User: The target is the KH-like domain of the GTPase Der from Paraburkholderia phytofirmans.

Target sequence: AKLPTPKLTRALIDAVEFQQPRRRGPVRPKLRYAHQGGQNPPIIVIHGNALDAITETYKRYLENRFRETFKLTGTPLRIEFRSST

Starting minibinder, 72 residues: SIIDEYERVLRELKRTMDPKVAEELLRVAKRVLEEYPNSEMLRHIIEEAPEMTPEDLVEMNELALEDLREAQ

What is the site like?

Expert: On the target, a helical stretch presents Thr5, Pro6, Lys7, Thr9, Arg10 and Ile13, while strands present Lys30, Arg32, Tyr33, His35 and His47. The site thus mixes positive charges with surfaces for packing, and the binder meets it with helices 3 and 4. No binder here has been made or assayed, so all structures and outcomes are predictions.

User: What does Glu40→Asn do in the binder?

Expert: It is predicted to be neutral, so the start remains the running best. Glu40, in helix 3, rests against the target's His47 and forms a salt bridge with its Arg82. Asparagine lacks that charge, but the variant cannot be placed reliably, leaving its contacts unknown.

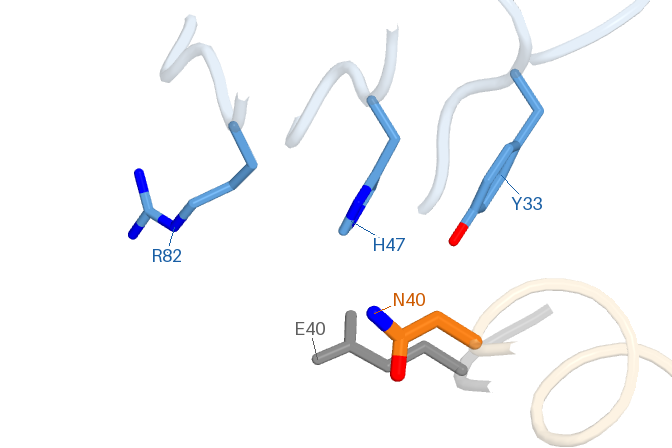
Glu40→Asn near target Tyr33, His47 and Arg82, with the old side chain gray, the new one orange and target residues blue. Only one of the repeated predictions is pictured each time, with dashes for its possible hydrogen bonds; the text goes by what most predictions agree on, which may be fewer bonds.

User: And Tyr6→Phe?

Expert: This scores about level with the running best and is not kept. Neither ring at this helix 1 position touches the target consistently. Elsewhere, binder Met60 loses contact with target Thr5, at no apparent cost.

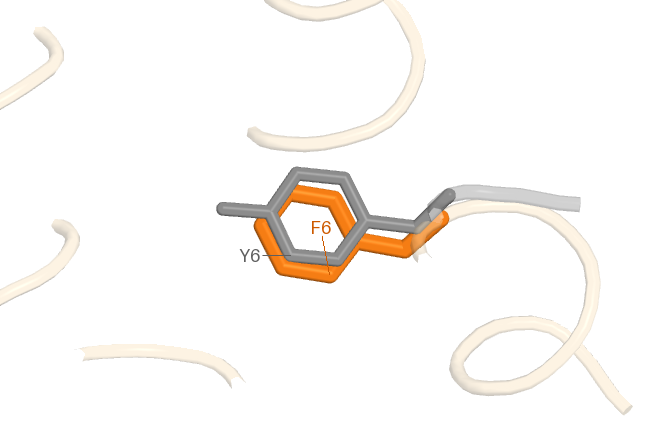
Tyr6→Phe, with no target residue near enough to draw.

User: What about Leu63→Gln + Glu66→Phe?

Expert: The pair is predicted to be deleterious. In helix 4, Leu63 grazes target Thr9 and Arg32, while Glu66 pairs with target Lys30. Removing that charge pair may hurt, but the new arrangement is uncertain and neither mutation can be blamed alone.

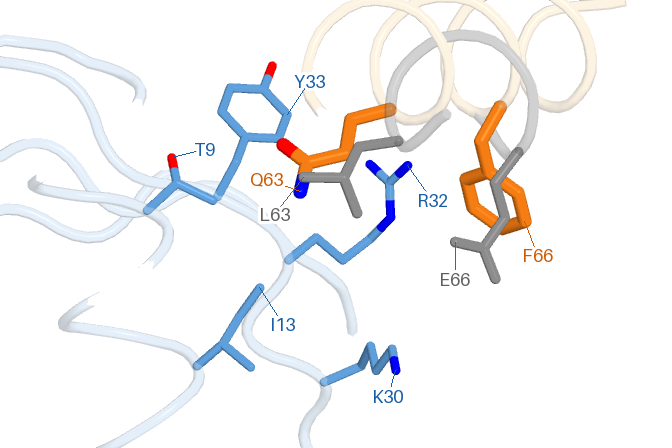
Leu63→Gln + Glu66→Phe with target Thr9, Ile13, Lys30, Arg32 and Tyr33.

User: How does Met60→His fare?

Expert: It is predicted to weaken binding. Met60, in helix 4, lies against target Thr5, Pro6 and Thr9. A rigid, polar ring may fit that surface less well than flexible, nonpolar methionine, though no dependable model shows where it goes.

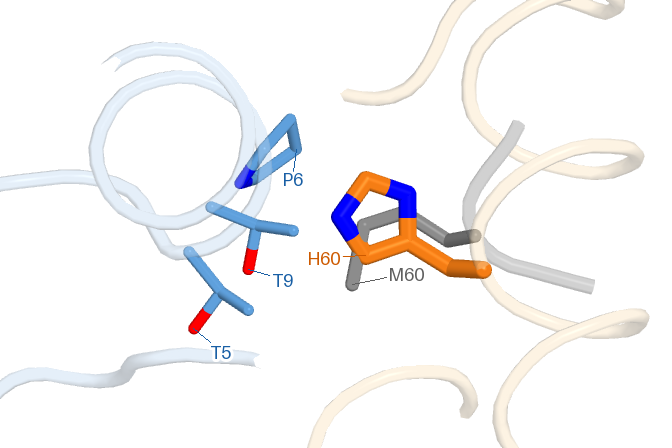
Met60→His with target Thr5, Pro6 and Thr9.

User: What happens with Met52→Phe?

Expert: The predicted effect is neutral, and the mutation is left behind. Both side chains at this loop position pack against target Pro6, but the binder shifts. Its His44 gains packing and a hydrogen bond with target Tyr33, and its Asp56 pairs with target Lys7. Meanwhile, binder Glu40 loses its salt bridge to target Arg82, and target Thr5 loses Met60's packing and the bond from Glu48 to its backbone. These changes may cancel out.

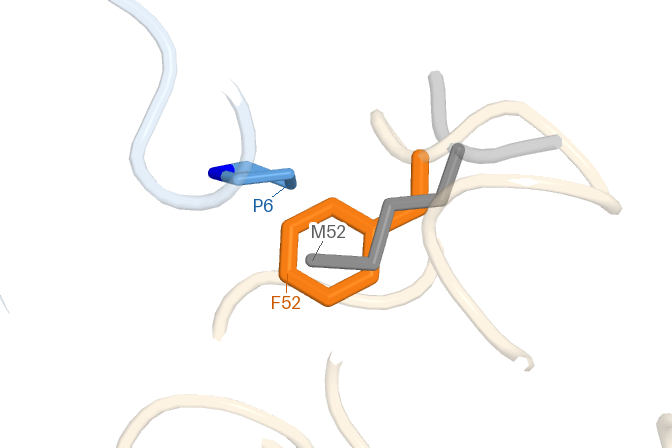
Met52→Phe beside target Pro6.

User: And Met60→Ser?

Expert: It scores below the running best. Serine is probably too short and polar to replace methionine against target Thr5, Pro6 and Thr9, although its own contacts are unresolved.

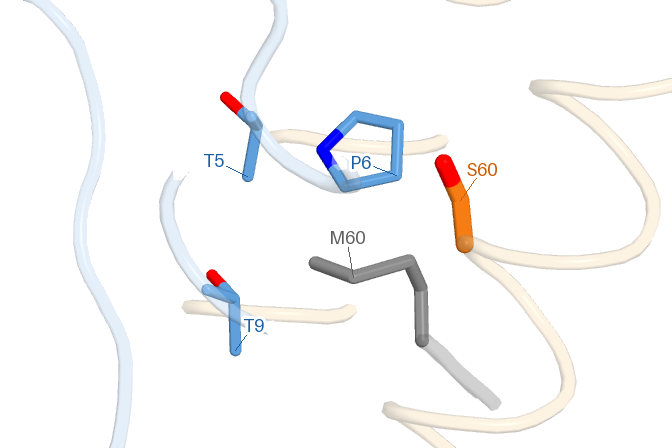
Met60→Ser with target Thr5, Pro6 and Thr9.

User: What does His44→Ser + Asp56→Ile do?

Expert: Together they are predicted to weaken binding. His44 in helix 3 leans on target His35, and Asp56 in helix 4 on target Pro6. Losing either the ring or an acid near a basic surface could matter, but the variant yields no trustworthy pose.

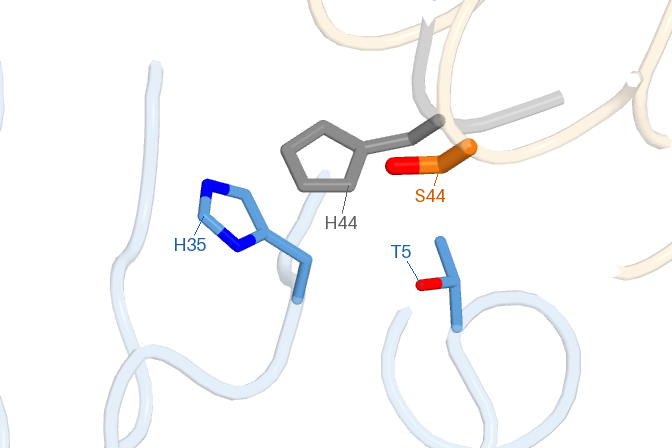
His44→Ser with target Thr5 and His35.

User: How about Glu40→Gln + Met52→Asp?

Expert: This variant is predicted to be deleterious, and its placement is unclear. It removes the charge that pairs with target Arg82 and puts an acid where methionine covers target Pro6. Since Glu40→Asn and Met52→Phe are tolerated, the aspartate is the likelier cause, though that is only an inference.

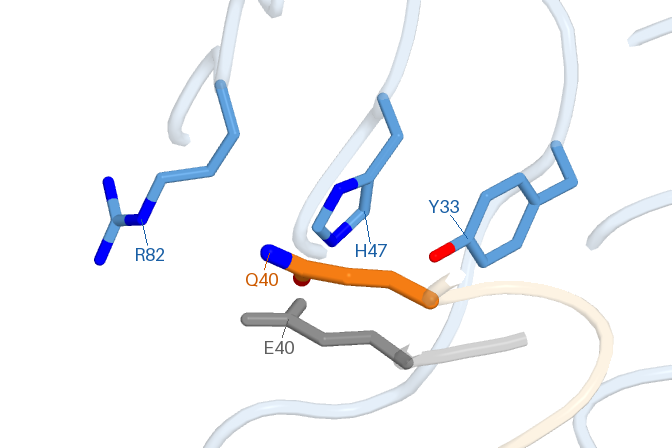
Glu40→Gln with target Tyr33, His47 and Arg82.

User: And Leu63→His + Asp67→Glu?

Expert: It scores about the same as the running best and is not adopted. Histidine, like leucine, only brushes target Thr9 and Arg32. Further along helix 4, Asp67's salt bridge with Arg32 gives way to glancing contacts between glutamate and target Arg32 and Tyr33.

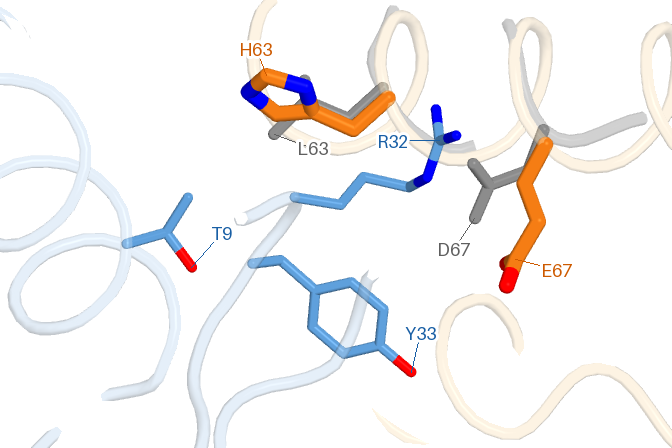
Leu63→His + Asp67→Glu with target Thr9, Arg32 and Tyr33.

User: What comes of Met60→Gln + Glu70→Ser?

Expert: Binding is predicted to weaken. The mutations replace the methionine on the target's helix with a polar residue and remove a helix 4 acid that pairs with target Lys30. The new contacts cannot be read with confidence, and either loss could contribute.

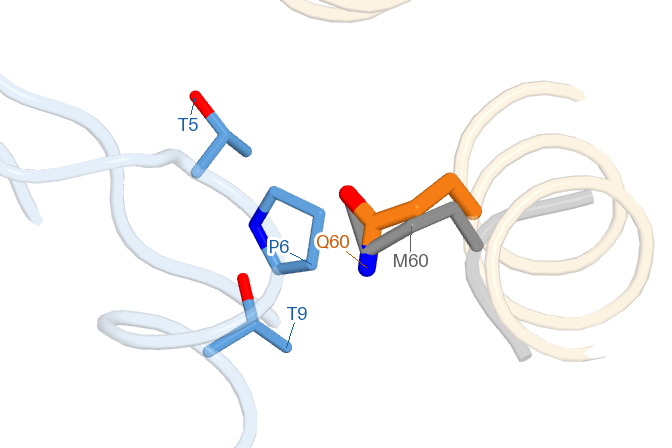
Met60→Gln with target Thr5, Pro6 and Thr9.

User: What about Met41→Glu?

Expert: It is predicted to be neutral, so the start is still the running best. In helix 3, glutamate keeps methionine's packing against target Tyr33 and adds a backbone hydrogen bond to it. Binder His44 and Leu63 gain packing on target Tyr33 and Ile13, respectively. The salt bridges to target Arg82 and Lys30 from Glu40 and Glu66 disappear, perhaps offsetting those gains.

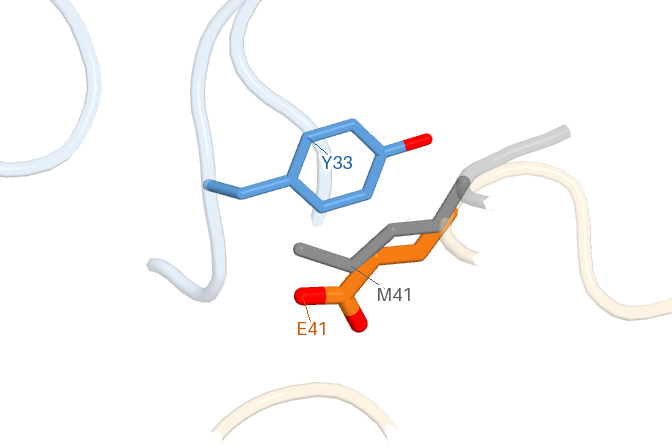
Met41→Glu beside target Tyr33.

User: How does Ser39→Asn + Pro54→Leu fare?

Expert: It scores above the start and becomes the running best. Neither loop position 39 nor helix 4 position 54 has a lasting target contact, before or after. Binder Met41 gains packing against target Thr5, but the contacts do little to explain the result. An indirect effect on the binder's shape is possible, from either mutation.

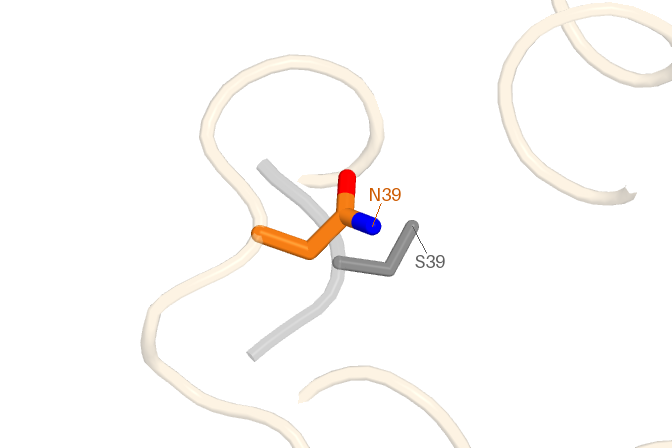
Ser39→Asn, with no target residue near enough to draw.

User: On that background, what does Met52→Gly + Met60→Tyr do?

Expert: It is predicted to be strongly deleterious and is dropped. Both methionines touch target Pro6. Glycine removes one side chain, and tyrosine may be too bulky to replace the other, though no reliable pose confirms this.

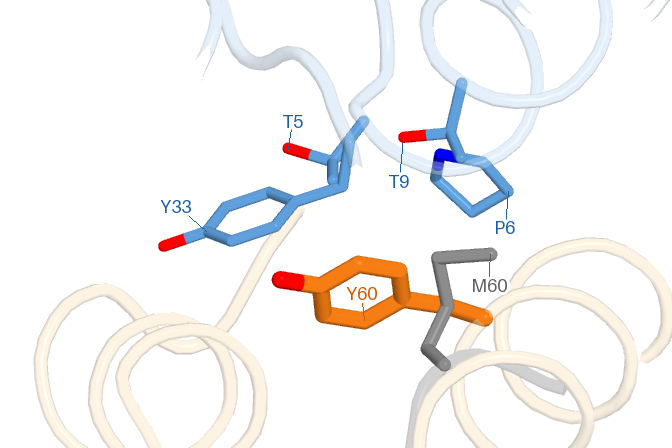
Met60→Tyr with target Thr5, Pro6, Thr9 and Tyr33.

User: And Asp67→Glu by itself?

Expert: It is predicted to be strongly beneficial and joins the running best. Aspartate has a salt bridge with target Arg32 and a hydrogen bond to target Tyr33, whereas glutamate packs against Arg32. Elsewhere in the binder, Met41 gains a backbone hydrogen bond to Tyr33, Leu63 meets target Ile13, and Glu70 pairs with target Lys30. Binder Glu40 loses a hydrogen bond to target His35, and Met41 and Met60 leave target Thr5.

The longer acid may let the interface settle differently. Its neutral showing alongside Leu63→His could reflect either that histidine or the earlier background.

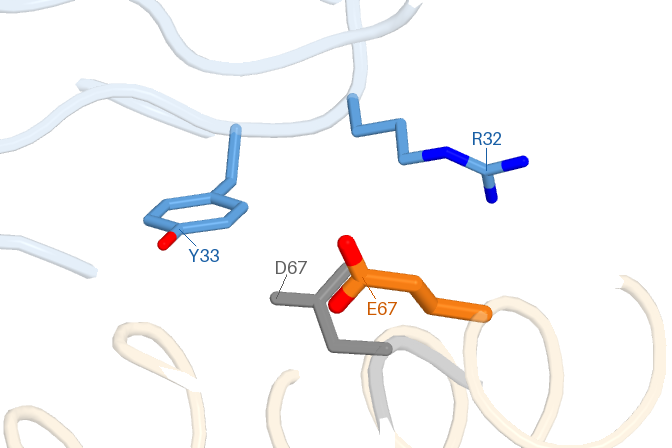
Asp67→Glu with target Arg32 and Tyr33.

User: What about Arg11→Lys + Asp56→Glu?

Expert: This variant scores far above the running best and replaces it. Position 11, in helix 1, makes no consistent target contact with either residue. Position 56 stays against target Pro6 but switches its salt bridge from target Arg10 to Lys7. Binder His44 loses a hydrogen bond to target His35, and Glu70 loses its pairing with target Lys30. Glutamate's extra reach may suit Lys7, but the two mutations are not separated.

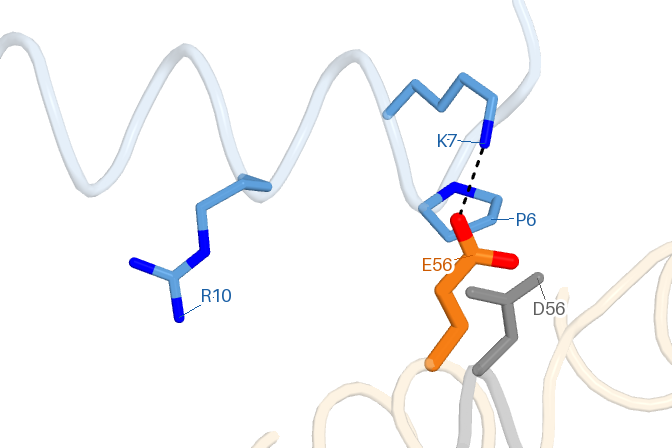
Asp56→Glu with target Pro6, Lys7 and Arg10.

User: Which design is best overall?

Expert: The one carrying Arg11→Lys + Ser39→Asn + Pro54→Leu + Asp56→Glu + Asp67→Glu. It scores far above the start, and its interface is predicted with confidence.

Final sequence: SIIDEYERVLKELKRTMDPKVAEELLRVAKRVLEEYPNNEMLRHIIEEAPEMTLEELVEMNELALEELREAQ

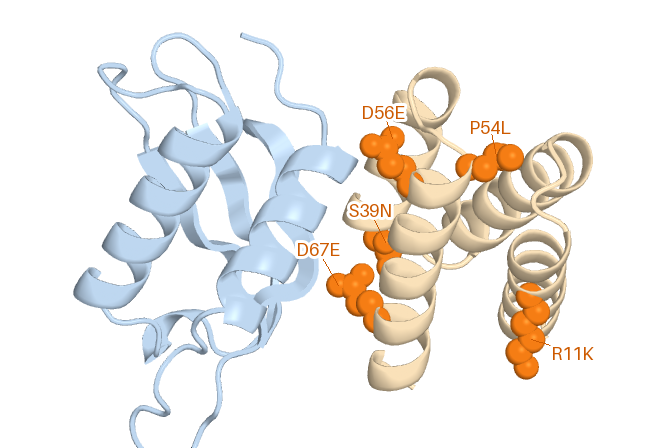
The final complex, with the target pale blue, the binder pale orange and side chains that differ from the start as orange spheres.

User: What does this target want from a binder?

Expert: The predictions favor nonpolar packing around the target's Pro6, with acids facing its basic residues. Binder Met52 and Met60 cover Pro6, and Met60 also reaches target Thr9. From helix 3, Met41 packs against target Tyr33, His44 rests on target His35, and Glu48 hydrogen-bonds to target Thr5. Along helix 4, Glu56, Glu59, Glu66 and Glu70 pair with target Lys7, Arg10, Lys30 and Arg32, respectively, while Glu67 packs against Arg32.

Glutamate is favored over aspartate at binder position 67 in the later background, and possibly at 56. Position 52 appears to suit a large nonpolar side chain, either methionine or phenylalanine. The predictions argue most clearly against replacing Met60, since every variant that does so scores lower. More tentatively, because the evidence comes from paired mutations, they disfavor glycine or aspartate at 52, shrinking His44, and stripping acids from helix 4.